A site that mixes carboxylates with small hydrophobic side chains poses a chemical problem: a binder must cover the nonpolar surface without leaving buried charges unpaired. Elongation factor 1-beta from Methanococcus aeolicus presents such a site, with valine-rich strands, loops and part of a helix, all studded with glutamates. The structures and binding effects described here come from computation, not experiment.

The target sequence is: MGIVMVKLKVMPVSPEVNKDELSAKIKETVESMDIICRNIEVEPLAFGLYAVFPLIEMEEKEGGTEPVEEALANLDDVESVESVEVSLV

The starting binder is an antibody Fv: VH: QITLKESGPTLVKPTQTLTLTCTFSGFSLSFNFIGISWIRQPPGKALEWLASINYNGDTDNNPSLKSRLTVTKDTSKNQVVLTMTNMDPVDTATYYCARSYRISPDSTVMVVWGQGTLVTVSS VL: DIQMTQSPSSLSTSVGDRVTITCRASQGINKYLAWYQQKPGKAPKLLIYASSNLQSGVASRFSGSGSGTDFTFTISSLQPEDVATYFCQQSVDNTITFGQGTKLEIK

Backbone model:
């Protein structure tokens, strides 16, 4: 039973996706899975494109982050989801 | 509590194949940032990474030893097995398995280590 | 692959002294350096990851800094239980490479 903080990177399907609405949907989706969403940061990249970085807190359990990554990847406005950093607690 | 223990022969003759088993408890190899890494240390010398296997079975091997190393896992037994061919006296070392964490795509660290097992390669 | 060079190879100093150990990478590794402590006859213990993040349960007298190629490990006030060999470690190039170690002793 360990607790970890995981930083995810979520890419929208286009720059036209509203970043505030996407962030809200990400938080809602994560929390619906009983995962704590500590914060969400949005970082501009280029040409209007941005990335969304939710920081989630979860237990080390079977399946890991794969269920939440899949749920986020299945959102209509999401192009991709990946884990970018884990902090050991 | 999380523990790892290395088991296998402590004496191996030159040219023989070494097989070591890492048996772990207190976790399953199912969290996607967790792997098992093998590291060795010749007496009084630096640590040398050998190979790693992650939760989904993908492996990474030290390129200087790649042709000699195989790592496999048996999730039903909570075991990871290292096989190293063509042993030589310079391979005499303490062999560790460790629970490793991929803390980013560019960083893996070994958080919990086994006690290690000394393998002597001698005729 | 990326070579890791530690300095010094050994160090003898007094309880209460500030200890500094350096690690140099042969090419840039961003912040992705870890430090391990190994006491005689024991497995290594992770102290610091990502250059400066202190592992849970590690004393606050230990710290790390640096990025790119030059990294520093510091013990602010040496204690008797800190006698050990210290290793740095990187994993940026899909391999794991350790420094040669620094043996720390008390005068």
């Amino acid at each position: 039973m360990g607790i970890v903080m995981v930083k995810l990177k979520v890419m929208p399907v286009s720059p036209e996706v509203n970043k505030d609405e996407l962030s809200a949907k990400i938080k809602e989706t994560v929390e619906s899975m009983d995962i704590i969403c500590r914060n969400i940061e949005v970082e501009p990249l280029a040409f209007g494109l941005y990335a969304v970085f939710p920081l989630i807190e979860m237990e080390e359990k079977e399946g890991g982050t794969e269920p939440v990554e899949e749920a986020l990847a299945n959102l209509d406005d999401v192009e991709s989801v990946e884990s970018v950093e884990v902090s050991l607690v | 509590q999380i523990t790892l223990k290395e088991s296998g022969p402590t004496l191996v003759k030159p040219t023989q194949t070494l097989t070591l088993t890492c048996t772990f408890s207190g976790f399953s190899l199912s969290f996607n940032f967790i792997g098992i890494s093998w590291i060795r240390q010749p007496p009084g010398k630096a640590l040398e990474w050998l190979a790693s296997i992650n939760y989904n079975g993908d492996t990474d091997n030290n390129p200087s030893l790649k042709s000699r190393l195989t790592v496999t896992k048996d999730t039903s037994k909570n075991q990871v097995v290292l096989t190293m061919t063509n042993m030589d006296p310079v391979d005499t070392a303490t062999y560790y398995c460790a629970r490793s964490y991929r803390i980013s795509p560019d960083s893996t660290v070994m958080v919990v280590w086994g006690q290690g097992t000394l393998v002597t390669v001698s005729s | 692959d990326i070579q890791m060079t530690q300095s010094p190879s050994s160090l003898s100093t007094s309880v209460g002294d500030r200890v500094t150990i350096t690690c140099r990478a042969s090419q840039g590794i961003n912040k992705y350096l870890a430090w391990y402590q190994q006491k005689p006859g024991k497995a290594p213990k992770l102290l610091i990851y990502a250059s400066s993040n202190l592992q849970s349960g590690v004393a606050s007298r230990f710290s790390g800094s640096g990025s790119g190629t030059d990294f520093t490990f510091t013990i602010s006030s040496l204690q008797p239980e800190d006698v050990a060999t210290y290793f740095c470690q990187q994993s940026v190039d899909n391999t794991i490479t350790f420094g040669q170690g620094t043996k720390l002793e008390i005068k």

Numbering is sequential along each chain. Binder residues are marked VH or VL, and unmarked residues belong to the target.

In the starting model, VH F33 rests on the strands beside the helix, VH R99 and VH Y101 engage E60, and VH I103 pairs with the backbone of V86. VL K31 forms a salt bridge with E85.

## Round 1: VH N32Q

VH N32, in CDR-H1, hydrogen-bonds to the backbone and side chain of T65. With glutamine here, predicted binding is stronger, and the variant becomes the current lead. Both bonds persist, so the extra methylene may simply let the amide reach them with less strain.

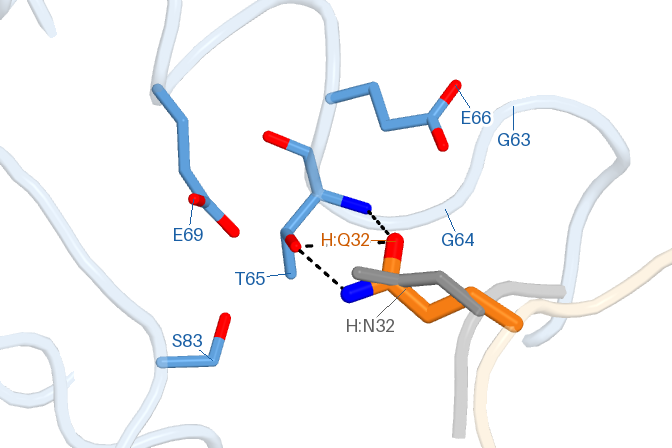
VH N32Q is shown with the old side chain gray, the new one orange, and target residues including T65 and E66 blue. Throughout, dashed lines are the polar contacts of just the one model drawn; the text goes by what most predictions agree on, which may be fewer bonds.

## Round 2: VH F31Q/F33S/I34K

Three hydrophobic CDR-H1 residues turn polar. VH F31 lies against V4, E60, K61 and G64; VH F33 covers V6, T65, S83 and V86; and VH I34 grazes E60. The modelled interaction gets far weaker, and the mutations are dropped. No reliable pose emerges. Lost hydrophobic burial is plausible, though no single change can be blamed.

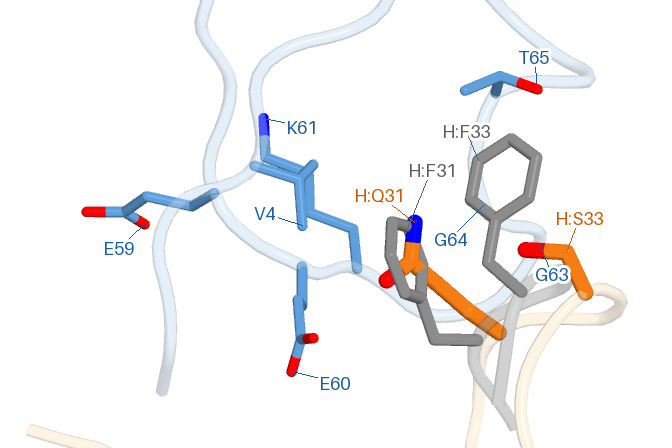
VH F31Q/F33S appears with target V4, E60, K61 and T65.

## Round 3: VL Q55L/D93S/T95V

VL Q55, in CDR-L2, brushes L88, while the two CDR-L3 residues make no lasting target contact. The variant scores slightly above the current lead and replaces it. None of the new side chains touches the target consistently, so contacts do not explain the gain.

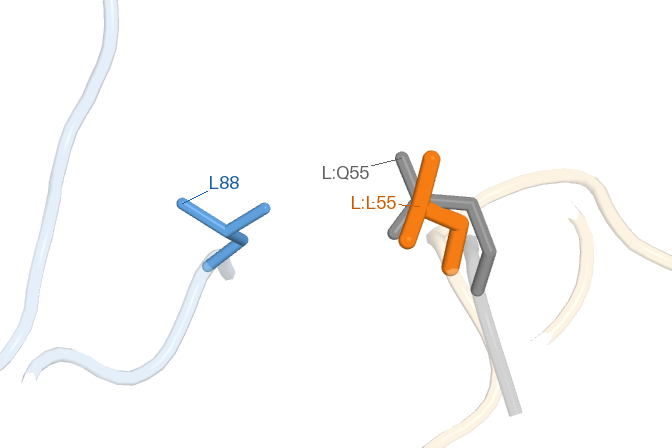
VL Q55L is shown with target L88.

## Round 4: VH F33G/I103V

These mutations remove the ring over V6 and V86 and shorten the CDR-H3 residue that pairs with V86 and leans on L88. The variant is predicted to bind far more weakly and is set aside. Its placement is uncertain, but deleting a whole ring seems likelier to matter than trimming one carbon.

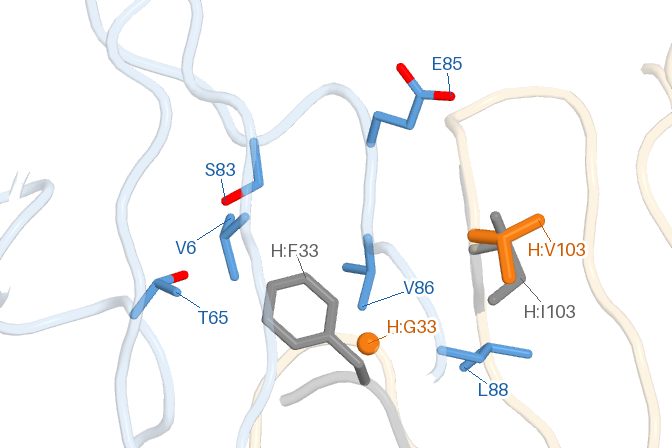
VH F33G/I103V appears with target V6, T65, V86 and L88.

## Round 5: VH Y101F/I103W

In CDR-H3, VH Y101 contacts V4, V86 and L88 and hydrogen-bonds to E60, while VH I103 lies along V86 and L88. The pair of mutations is predicted to weaken binding greatly, so the current lead stands. Without a dependable structure, both the missing hydroxyl and crowding by tryptophan remain possible causes.

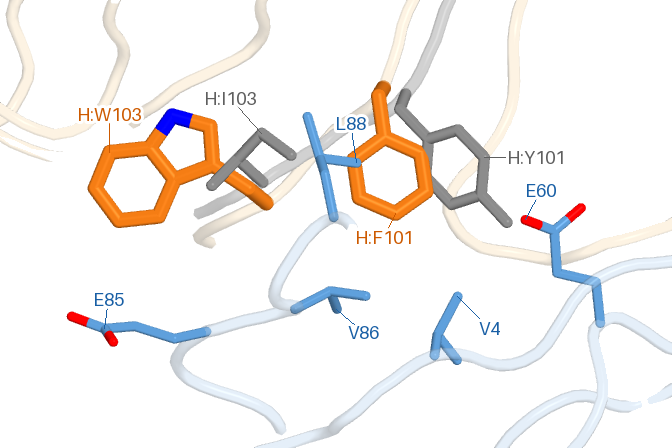
VH Y101F/I103W is drawn with target V4, E60, V86 and L88.

## Round 6: VH F31R/Y55H/R102M

In the current lead, VH F31 rests on E60 and K61, VH Y55 of CDR-H2 hydrogen-bonds to E66, and VH R102 just reaches V86. Predicted binding is far weaker with the mutations, and none is kept. The complex cannot be placed confidently. Histidine may fall short of E66, and arginine may sit poorly beside K61.

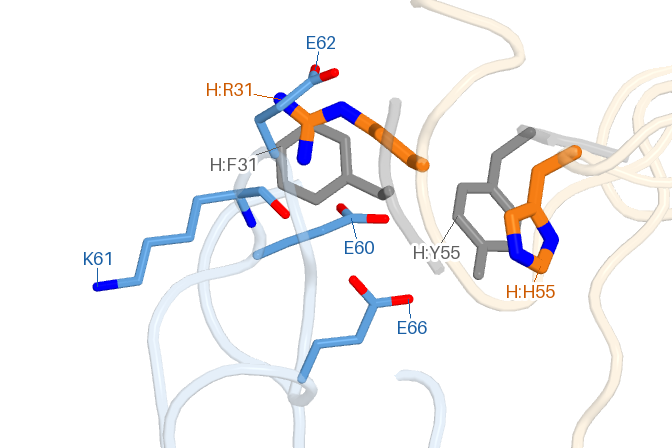
VH F31R/Y55H appears with target E60, K61, E62 and E66.

## Round 7: VH F31W/Q32D

The ring against E60 and K61 grows, and the amide bonded to T65 becomes a carboxylate. This variant scores below the current lead and is discarded. VH W31 adds contacts with M1 and E62, and VH D32 keeps the T65 bonds while touching G64. However, VH Y55 loses its bond to E66, and VH Y101 leaves V4 and V86. The larger ring may displace the binder, or nearby glutamates may repel the aspartate.

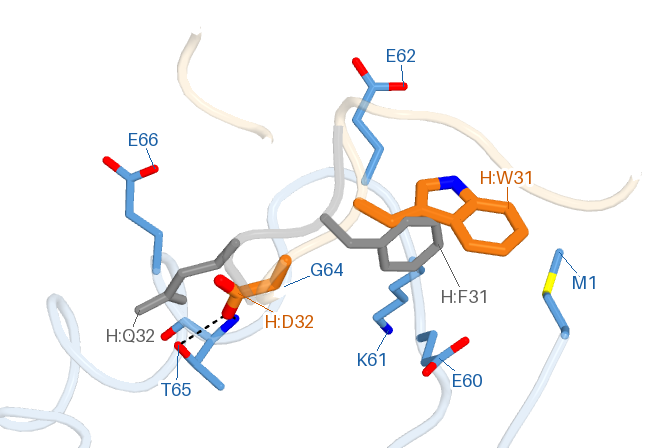
VH F31W/Q32D is shown with target M1, E60, E62 and T65.

## Round 8: VH F31N

A small amide replaces the ring on E60 and K61. Predicted binding is essentially unchanged, and phenylalanine stays. VH N31 settles against G63 and G64, and VH S30 gains a backbone hydrogen bond with G63. Losses include the bonds from VH Q32 to the T65 backbone and from VL Y32 to E85. These changes apparently balance, suggesting that this position does not require a ring.

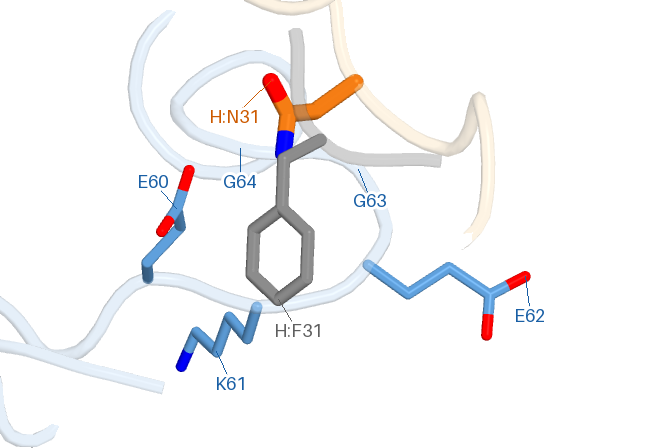
VH F31N appears with target residues E60 through G64.

## Round 9: VH F33L

Leucine replaces the ring spanning V6, T65, S83 and V86. The modelled interaction gets far weaker, and the mutation is rejected. No trustworthy pose remains. Because this change comes alone, it is especially informative: hydrophobicity seems insufficient, and the patch probably needs the breadth and flat shape of phenylalanine.

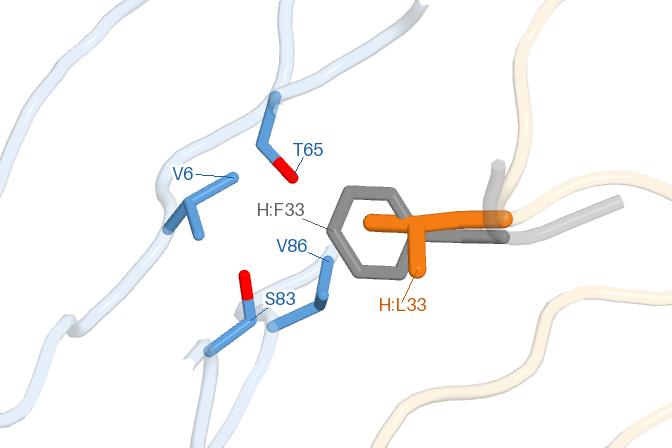
VH F33L is drawn with target V6, T65, S83 and V86.

## Round 10: VL L55Q

VL L55, which has no persistent target contact, reverts to glutamine. The variant scores about level with the current lead, which keeps its leucine. Glutamine again brushes L88, and new packing elsewhere, such as VH F31 on M58, brings no clear benefit. The slight gain in round 3 may therefore owe more to the CDR-L3 mutations.

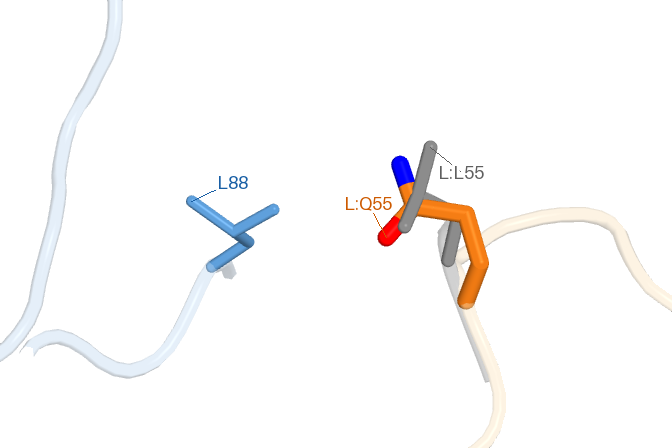
VL L55Q is shown with target L88.

## Round 11: VH F31Y/Y101K

The ring beside E60 and K61 gains a hydroxyl, and lysine replaces the tyrosine that bonds to E60 and covers V4, V86 and L88. The variant is predicted to bind far more weakly and is dropped. Its geometry is unresolved. Lysine could in principle pair with E60, but would probably cover the nonpolar neighbours poorly.

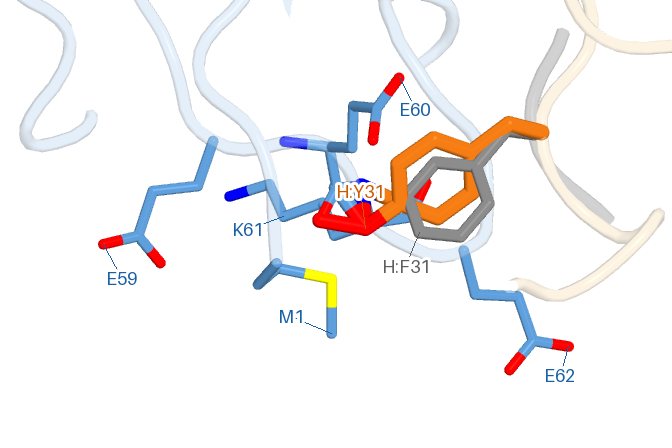
VH F31Y appears with target M1, E60, K61 and E62.

## Round 12: VH Q32S/Y101F with VL K31N

The original residues make, respectively, hydrogen bonds to T65, a hydrogen bond to E60 and a salt bridge with E85. Replacing them is predicted to weaken binding sharply, and the current lead remains. There is no convincing pose, perhaps because several polar anchors are disturbed at once. VH Y101F also features in round 5, but neither round isolates it.

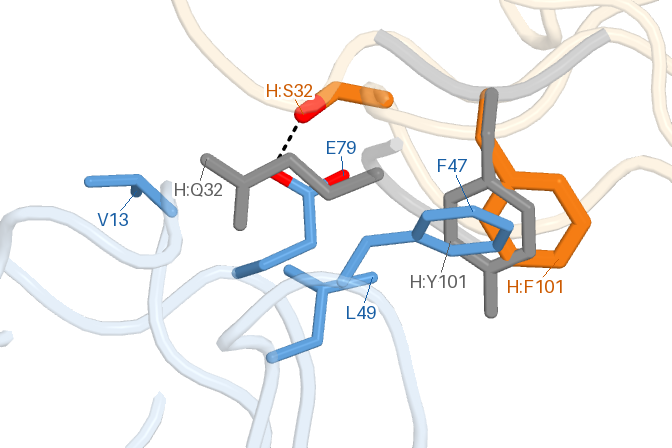
VH Q32S/Y101F is shown with the old binder laid onto the new pose, alongside target V13, F47, L49 and E79.

## Round 13: VH Q32R/R102M

VH Q32 bonds to T65, and VH R102 skims V86. Predicted binding is weaker after these mutations, so neither is retained. VH R32 trades the T65 bonds for a salt bridge with E69, VH M102 still skims V86, and VH Y55 loses its bond to E66. The new ion pair apparently does not repay the lost hydrogen bonds.

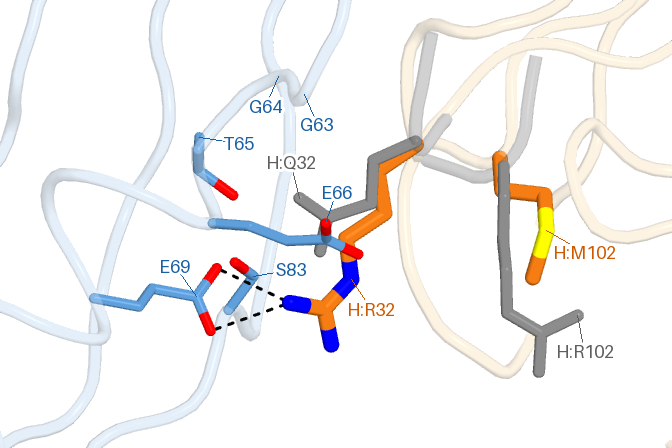
VH Q32R/R102M appears with target T65, E66 and E69.

## Round 14: VH R102S/I103V/S104G

Three consecutive CDR-H3 residues shrink. The middle one pairs with V86 and contacts L88, while its neighbours lightly touch V86 and V84. The variant scores below the current lead and is not adopted. VH V103 preserves the local contacts, yet VH Y101 loses V4 and V86, and VH Y55 loses its bond to E66. A more flexible loop may position the binder less well.

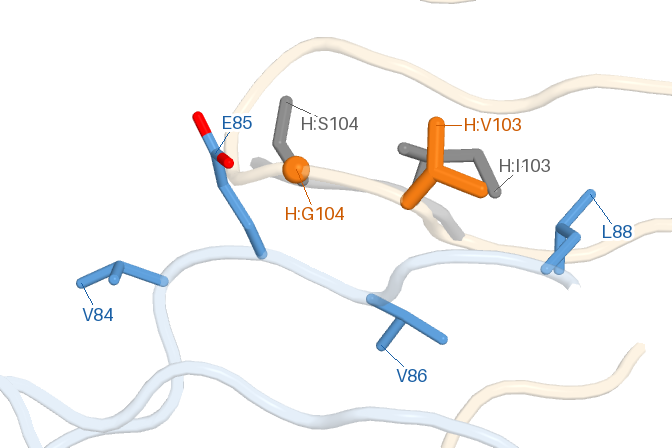
VH I103V/S104G is drawn with target V84, E85, V86 and L88.

## Round 15: VH N54W with VL S91G

Neither VH N54, in CDR-H2, nor VL S91, in CDR-L3, makes sustained contact with the target. The variant is predicted to bind far more tightly and becomes the current lead. The new residues also lack steady contacts. Elsewhere, VH F31 extends onto M58 and E59 and VH I34 settles against E60, although VH Y101 loses V86. An indirect effect on loop shape is plausible, but the two mutations' contributions cannot be separated.

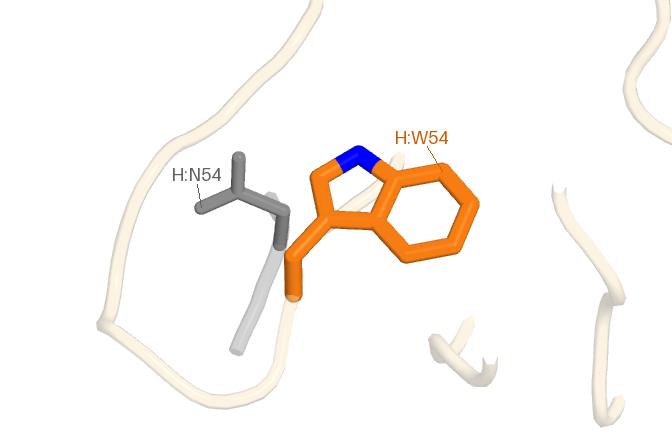
VH N54W is shown with no target residue close enough to draw.

## Round 16: VH F33W/Y55K

The ring on V6, T65, S83 and V86 is enlarged, and lysine replaces the tyrosine bonded to E66. The modelled interaction gets far weaker, and both mutations are dropped. No pose is well defined. Tryptophan may overfill the patch, or lysine may fail to reproduce tyrosine's geometry despite its complementary charge.

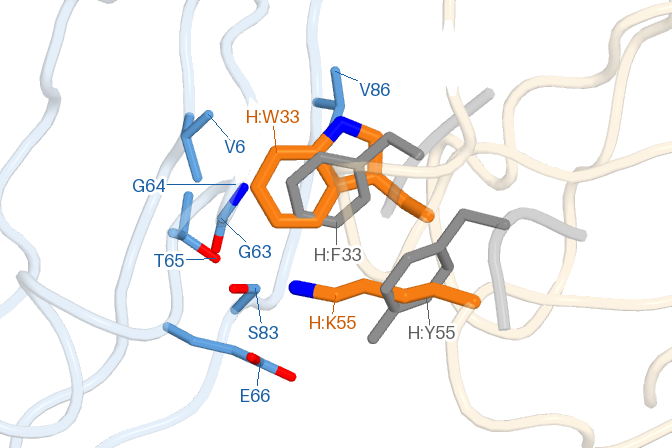
VH F33W/Y55K appears with target V6, T65, E66 and V86.

## Round 17: VH F31H/R102W with VL Y49L

VH F31 now contacts V4, M58 through K61, and G64, while VH R102 grazes V86. The framework residue VL Y49 lies against L88 and hydrogen-bonds to its backbone. The variant scores far below the current lead and is rejected. Its pose is unreliable. Leucine cannot supply the tyrosine's hydrogen bond, though either VH mutation could also contribute.

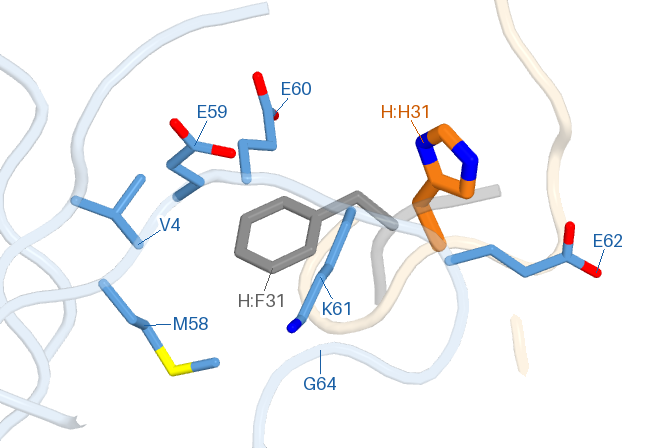
VH F31H is drawn with target V4, M58, E60, K61 and G64.

## What the predictions favor

The best design comes from round 15 and is predicted to bind far more tightly than the start. It carries VH N32Q/N54W and VL Q55L/S91G/D93S/T95V.

Its sequence is: VH: QITLKESGPTLVKPTQTLTLTCTFSGFSLSFQFIGISWIRQPPGKALEWLASIWYNGDTDNNPSLKSRLTVTKDTSKNQVVLTMTNMDPVDTATYYCARSYRISPDSTVMVVWGQGTLVTVSS VL: DIQMTQSPSSLSTSVGDRVTITCRASQGINKYLAWYQQKPGKAPKLLIYASSNLLSGVASRFSGSGSGTDFTFTISSLQPEDVATYFCQQGVSNVITFGQGTKLEIK

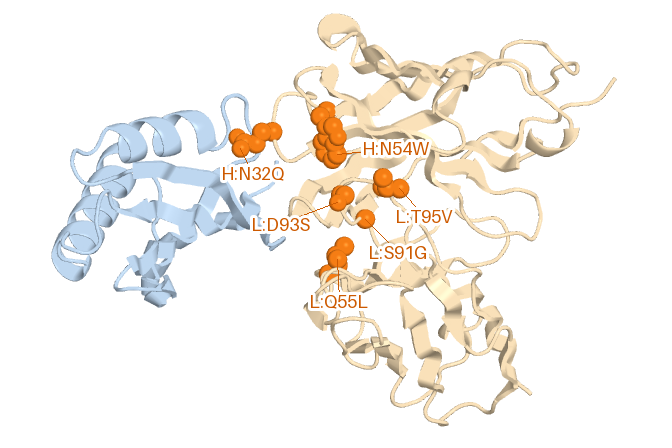
The final complex shows the target in pale blue, the binder in pale orange, and side chains that differ from the start as orange spheres.

The predictions most clearly favor phenylalanine at VH 33, over V6, T65, S83 and V86, where even leucine is a poor substitute. Next to it they favor a neutral amide at VH 32, preferably glutamine, bonded to T65. VH 31 accepts asparagine as well as phenylalanine in the one background tested.

The favored model also gives the central glutamates partners: VH R99 and VH Y101 for E60, VH Y55 for E66, and VL K31 and VL Y32 for E85. VH I103 pairs with the V86 backbone and joins VL Y49 in covering L88. Tyrosine plausibly suits this mixed surface by offering both a ring and a hydroxyl, although these tyrosines are never mutated alone.

The predictions discourage resizing VH F33 and, less certainly, placing a charge at VH 32, exchanging contact tyrosines for lysine, or trimming CDR-H3 side chains. They favor preserving the direct contacts while adjusting residues away from them, as with the combination of tryptophan at VH 54 and glycine at VL 91.